# Side-chain swaps in a nanobody against a Paenibacillus DUF1706 protein

The starting design is a nanobody (VHH) that rests all three CDR loops on a DUF1706 domain-containing protein from Paenibacillus. All structures here are computed, so every effect on binding is a prediction rather than a measurement.

Target: MAIAGTWSIQDIISHIMGWDKSLTKTLIQIINDEQVSFQEQPDVQAFNDASVAFGRNMKPHELLNEAIAQRKQMIRKLKMVSELAFVRPFPNSPYTMENFLQQMFVLHDRHHKEQIMKALRAIR

Starting nanobody: QVQLQESGGGLVQAGGSLRLSCAASERDYDIASMGWFRQAPGREREFLAQILLVIGFTYYAESVKDRTTISRDNAKNTVYLEMNNLNADDTGIYFCAAARHPDPFDPDDIDYWGQGTQVTVSS

In silico complex, binder last:
Amino acid sequence: MAIAGTWSIQDIISHIMGWDKSLTKTLIQIINDEQVSFQEQPDVQAFNDASVAFGRNMKPHELLNEAIAQRKQMIRKLKMVSELAFVRPFPNSPYTMENFLQQMFVLHDRHHKEQIMKALRAIR
Amino acid sequence: QVQLQESGGGLVQAGGSLRLSCAASERDYDIASMGWFRQAPGREREFLAQILLVIGFTYYAESVKDRTTISRDNAKNTVYLEMNNLNADDTGIYFCAAARHPDPFDPDDIDYWGQGTQVTVSS
Repeated sequence: MAIAGTWSIQDIISHIMGWDKSLTKTLIQIINDEQVSFQEQPDVQAFNDASVAFGRNMKPHELLNEAIAQRKQMIRKLKMVSELAFVRPFPNSPYTMENFLQQMFVLHDRHHKEQIMKALRAIR
Repeated sequence: QVQLQESGGGLVQAGGSLRLSCAASERDYDIASMGWFRQAPGREREFLAQILLVIGFTYYAESVKDRTTISRDNAKNTVYLEMNNLNADDTGIYFCAAARHPDPFDPDDIDYWGQGTQVTVSS
């Protein structure tokens, strides 16, 4: 059942997992003292579509387990980032990893939690 | 409280180009994305383009993506919309929008709206 545009609850979980994978790549770059690259993407639609498609071929229990495992991996990598690297602005940017994590992890999860809770109340 | 101010509207010749700016009154580090909608008289607001402020990733409405570019200047808290090859159907009020999430814009999930700026395309 669609609860956010054309996305189901399962699609939302897959979508969040896709961003967790992307954030984990950035964290690994920081841990390895590599240049953080946010490659120009003319359109994020393909990224979201691939994330959603990945989960649509999985059983709900399998998807949930994979999403949890991916989030745990992201958290393990986050714990390896030094405080300096966490609060240092990205090159030519006023934004930091702390800002990005707040947007993509804390507020993004809250946004989708609200969507899911609204849909669950409508079912009764 | 963040306020969004659009500029660059007005009268444009058919076949010409539009360049709009939207400046945020202050930096809100929780705003993940900014973008643009438009509204022709008697119609619903139509999504045009959205940009994620930290990483620069973009969303475009399919109907306009071939002639539209969204960009940001994070030092100025400003996003820009450029649209080329304008026609009469592009006439309307253009609104800046900001959201505390990175997902495709839905009018019901927008956290801040600008006041809007009129764009009129003449023959």

Numbering is sequential along each chain, not by an antibody scheme. CDR1 lies against target P94, Y95, N99 and L107, and its backbone hydrogen-bonds to target Q103. CDR2 covers the aromatic target residues W19, F38, F90, Y95 and F100, then runs beside target Q41 to V44. CDR3 meets a histidine cluster, where binder D103 hydrogen-bonds to target H15, H108 and H112.

Each step makes swaps in the best nanobody so far, called the reference, and is compared with it.

## CDR1 and the aromatic patch

Step 1 combines D30Q and I31S in CDR1 with I55T in CDR2, and predicted binding is reduced. Q30 only grazes target L107, where D30 packed, while S31 keeps the backbone bond to target Q103. The smaller, more polar T55 still meets target F38 and F100, but both it and binder L52 lose target W19. Poorer coverage of that ring may contribute, although no swap is isolated.

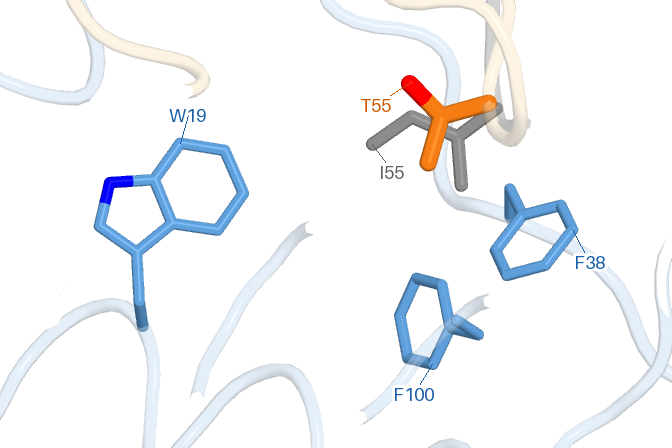
I55T beside target W19, F38 and F100, with the old side chain gray, the new one orange and target residues blue. These views use one predicted model apiece and draw its polar contacts as dashes; the text goes by what most predictions agree on, which may be fewer bonds.

Step 2, L53W in CDR2, is predicted to be deleterious. Tryptophan lies against target Y95 as leucine did and adds a hydrogen bond to it, but binder T58 loses its bond to the backbone of target P42. Accommodating the large ring may disturb the rest of the loop.

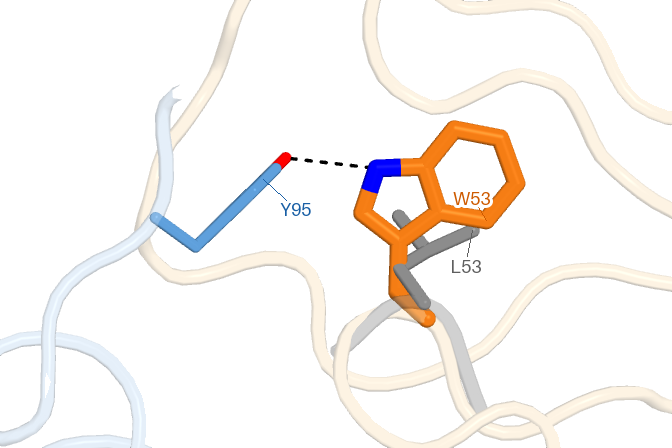
L53W next to target Y95.

Step 3 introduces A32P in CDR1 with L52F and L53F in CDR2, and the predicted effect is strongly negative. P32 adds target L107 and F53 keeps target Y95, but F52 gives up leucine's contact with target W19. Binder I31 and T58 also lose their hydrogen bonds to the target, suggesting that proline and the bulkier rings together displace both loops.

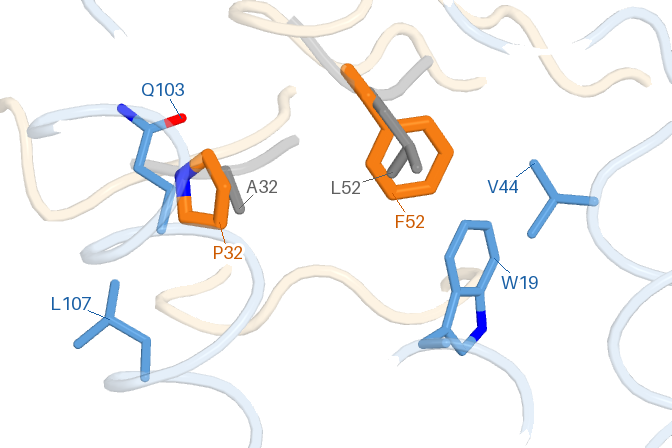
A32P and L52F with target W19, V44, Q103 and L107.

## CDR3 against the helical face

Step 4, P102Q in CDR3, is expected to give a weaker binder. Glutamine retains proline's contacts with target M104 and H108 and also reaches target W19, so the contacts do not explain the result. One possibility is that the rigid proline helps position neighboring binder D103.

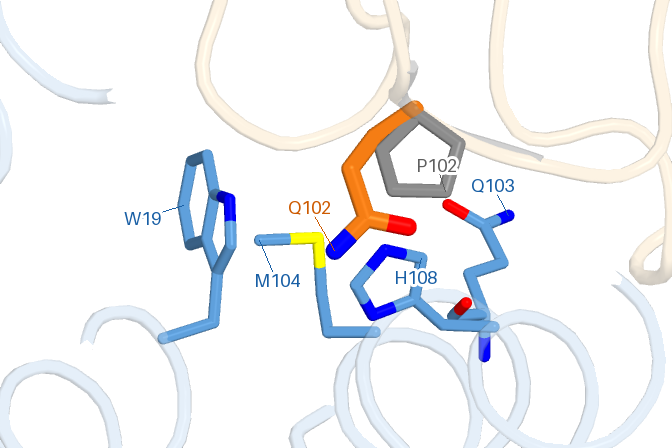
P102Q among target W19, Q103, M104 and H108.

## CDR2 between the aromatic patch and the target loop

Step 5 makes V54W, F57N and T58Y in CDR2, and predicted binding is improved. W54 keeps target Y95 and F100 while trading target F90 for F38. Where F57 leaned on target W19, Q41 and V44, N57 hydrogen-bonds to the backbone of target Q39 and Q41. Y58 pairs its backbone with both target P42 and V44, whereas T58 bonded to P42 through its side chain. The polar backbone of this target loop may now be better satisfied, though the swaps share the credit. All three enter the reference.

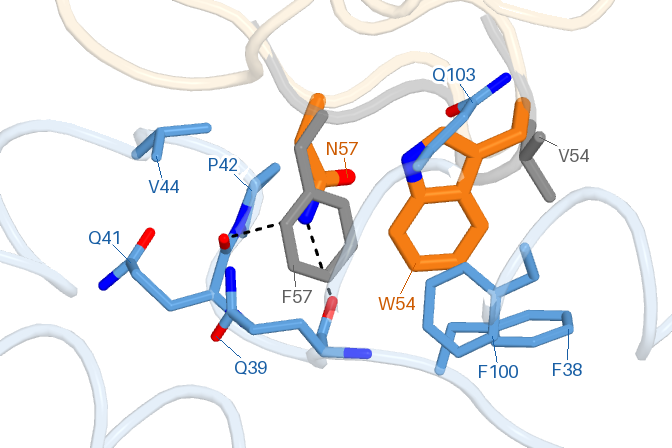
V54W and F57N with target F38, Q39, Q41, P42, V44 and F100.

Step 6, W54M, is predicted to be advantageous. Methionine holds target Y95 and F100 and exchanges target F38 for N99. A flexible nonpolar chain may settle among these rings more easily than a rigid indole. M54 is carried forward with N57 and Y58.

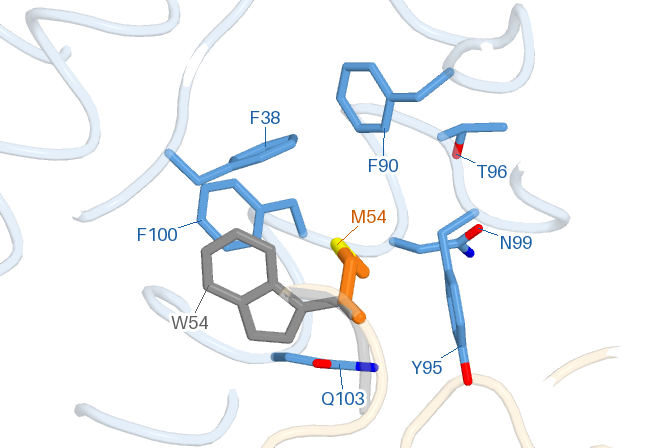
W54M amid target F38, F90, Y95, N99 and F100.

Step 7 brings together L53E, I55L and N57D, and is predicted to be severely damaging. Position 53 remains marginal to target Y95, and L55 adds target F100 to isoleucine's contacts. D57, however, loses the bonds to the backbone of target Q39 and Q41, plausibly because aspartate lacks asparagine's hydrogen-bond donor. Binder Y58 also stops pairing with target P42. The individual costs cannot be separated.

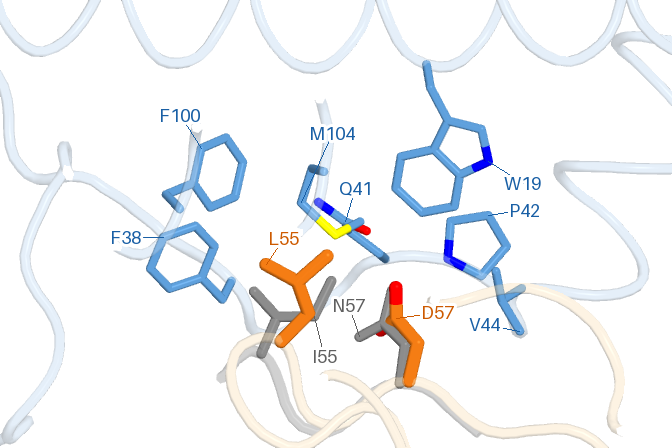
I55L and N57D with target W19, F38, Q41, P42, V44 and F100.

With I55Y alone, step 8 is expected to yield a much weaker binder. Tyrosine keeps isoleucine's partners, target W19 and F38, and adds target Q39, F100 and M104. These gains do not account for the decline, but the ring may crowd the site or bury its hydroxyl unfavorably.

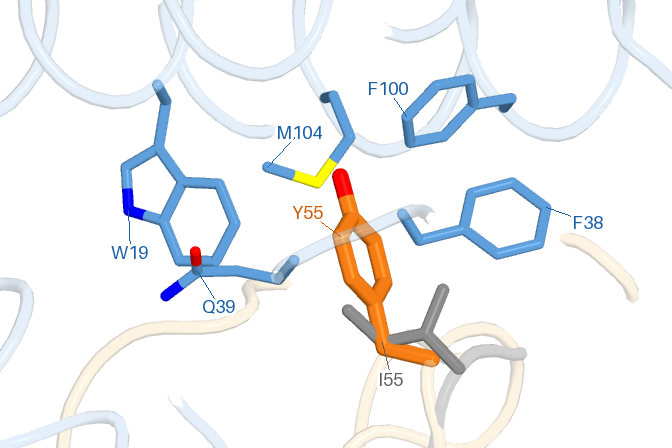
I55Y among target W19, F38, Q39, F100 and M104.

Step 9 makes L52D, and predicted binding is greatly reduced. Leucine rests against target W19 and V44, whereas aspartate finds no lasting partner. Binder I55 also loses target W19, and binder N57 its bond to target Q39. A short, charged side chain probably cannot support the loop on this nonpolar surface.

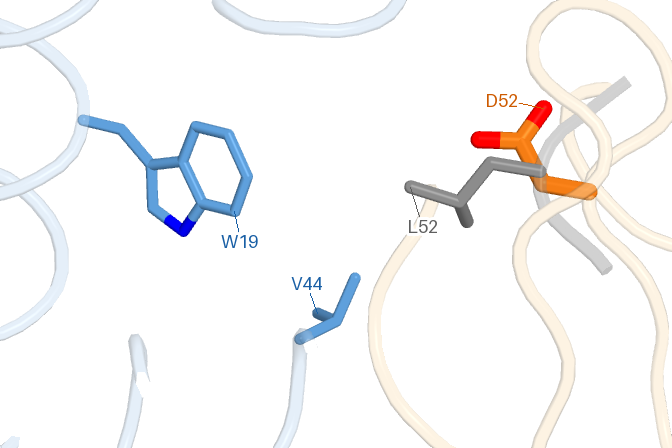
L52D beside target W19 and V44.

## The end of CDR2 and the neighboring loops

Step 10 joins Y59D in CDR2 to P102E and D109E in CDR3, with a strongly negative predicted effect. Y59 lies on target V44 and Q45 and hydrogen-bonds to target N48. D59 forfeits all of this and sits near target D43, where like charges probably repel. E102 gains a bond to target H108 and E109 stays on target H111, but binder D103 no longer packs against target H15 and H108. Either loop could contribute to the loss.

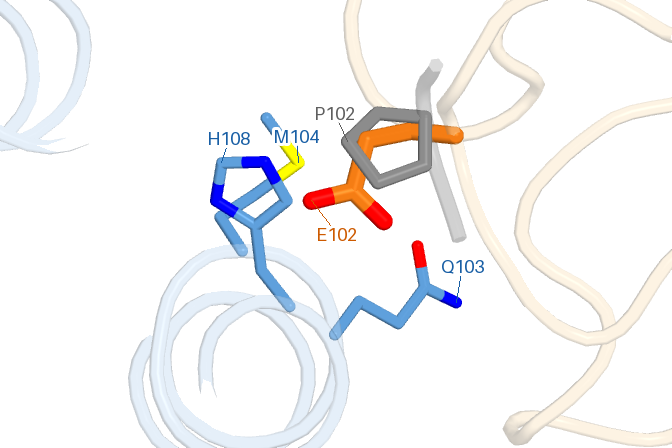
P102E with target Q103, M104 and H108.

Step 11, comprising A32F, N57R and Y58P, is predicted to be highly deleterious. In the reference, A32 touches target Q103, while N57 and Y58 bond to the target backbone. The variant cannot be placed reliably on the target, so its contacts are unknown. Proline lacks a backbone NH, which could undermine the pairing at position 58.

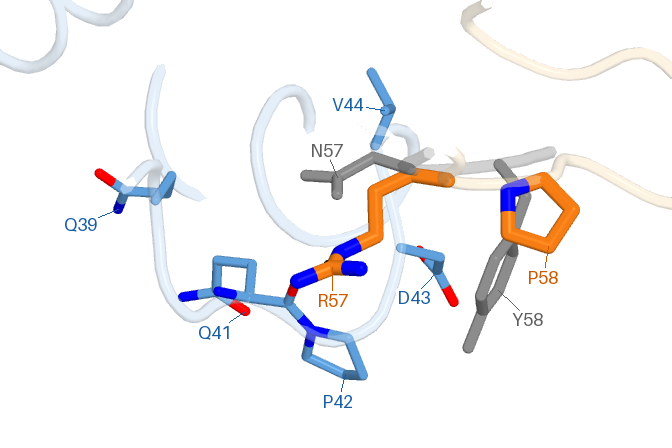
N57R and Y58P with target Q39, Q41, P42, D43 and V44.

In step 12, Y58D and Y59P accompany R100Q in CDR3, and a far weaker binder is expected. Position 100 only brushes target L107 before and after. Neither D58 nor P59 keeps a stable contact, so the tyrosines' packing and hydrogen bonds disappear, and binder N57 shifts its bonding from target Q39 and Q41 to P42. An acid near target D43, followed by a proline, may peel this segment away.

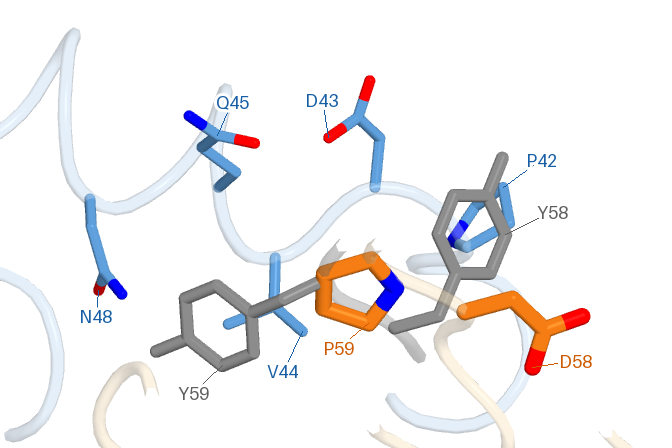
Y58D and Y59P beside target P42, D43, V44, Q45 and N48.

Step 13 applies A32P, N57R and Y58T, and predicted binding is sharply reduced. R57 preserves the bonds to target Q39 and Q41, but T58 replaces tyrosine's backbone pairing and packing with a side-chain bond to target P42. P32 still touches target Q103, yet binder I31 loses its bond there, as in step 3, hinting that proline distorts CDR1. Binder L52 also leaves target W19 and V44. No single swap can be blamed.

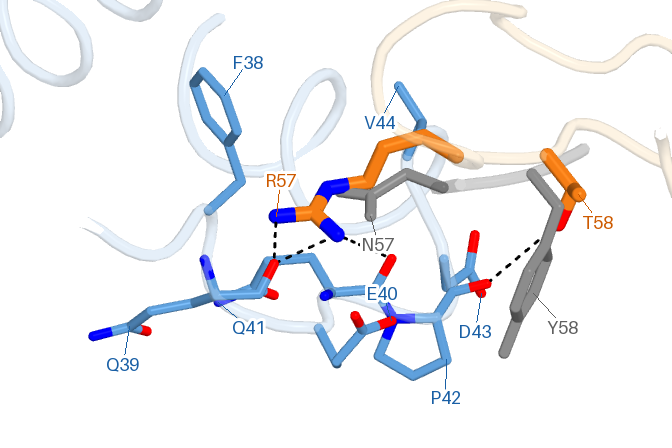
N57R and Y58T along target F38 to V44.

## Around target Y95 and Q103

Step 14, L53F alone, is predicted to be very damaging. Like leucine in the reference, phenylalanine scarcely reaches target Y95. The losses lie elsewhere: binder R27 leaves target P94, binder L52 leaves target W19, and binder N57 loses its bond to target Q39. As with L53W, an aromatic ring here seems to act indirectly, by altering how CDR2 sits.

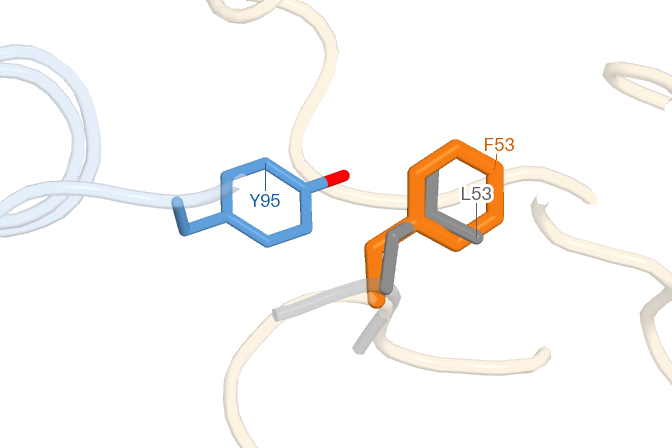
L53F next to target Y95.

Step 15 combines A32F, M54I and N57R, and the predicted effect is strongly negative. F32 extends from target Q103 to M104, L107 and H108, and I54 adds target F90 and Q103. R57 bonds to target S22 and the F38 backbone instead of Q39 and Q41. Meanwhile, binder Y59 loses its bond to target N48, binder K65 its salt bridge to target D43, and binder P102 its contact with target M104. Together, the new side chains may push the nanobody off these established contacts.

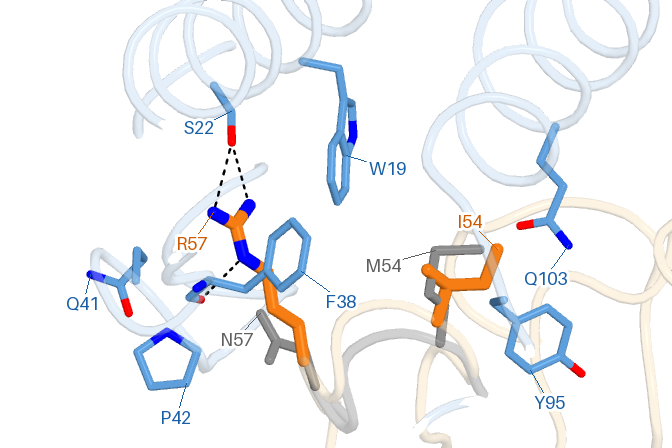
M54I and N57R with target W19, S22, F38, Q41, P42, Y95 and Q103.

## The whole interface

The best design is the reference from step 6, which carries V54M, F57N and T58Y. It is expected to be a much stronger binder than the starting design, and its interface is modeled with confidence.

Final nanobody: QVQLQESGGGLVQAGGSLRLSCAASERDYDIASMGWFRQAPGREREFLAQILLMIGNYYYAESVKDRTTISRDNAKNTVYLEMNNLNADDTGIYFCAAARHPDPFDPDDIDYWGQGTQVTVSS

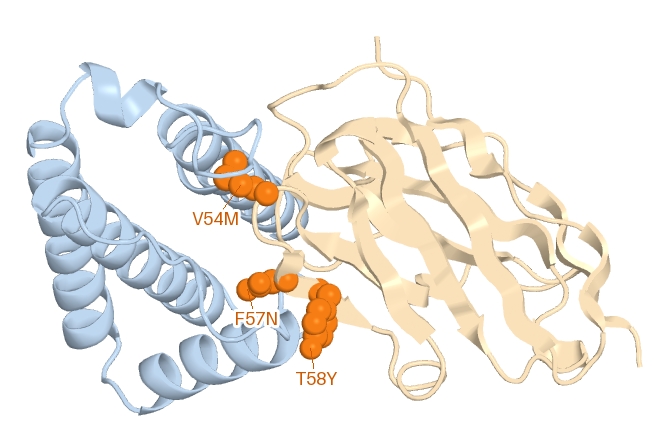
The final complex, with the target pale blue, the binder pale orange and side chains that differ from the start as orange spheres.

The predictions favor a CDR2 that covers the target's aromatic patch with medium-sized nonpolar side chains: L52 and I55 at target W19, and M54 against target Y95 and F100. Along the adjacent target backbone, they favor a compact hydrogen-bond donor at N57, backbone pairing through Y58, and Y59 reaching target N48, although these positions vary only in combined swaps. They also favor keeping binder L53, a small A32 and a rigid P102. Binder D103 engages the target histidines, but its importance is untested.

The changes to avoid are charge at binder position 52, aromatic rings at 53 and tyrosine at 55, along with combinations that place acids at 57 to 59, arginine at 57, or proline at 32, 58 or 59. Extra contacts alone are a poor guide, since several bulkier variants touch more of the target yet are predicted to bind less well.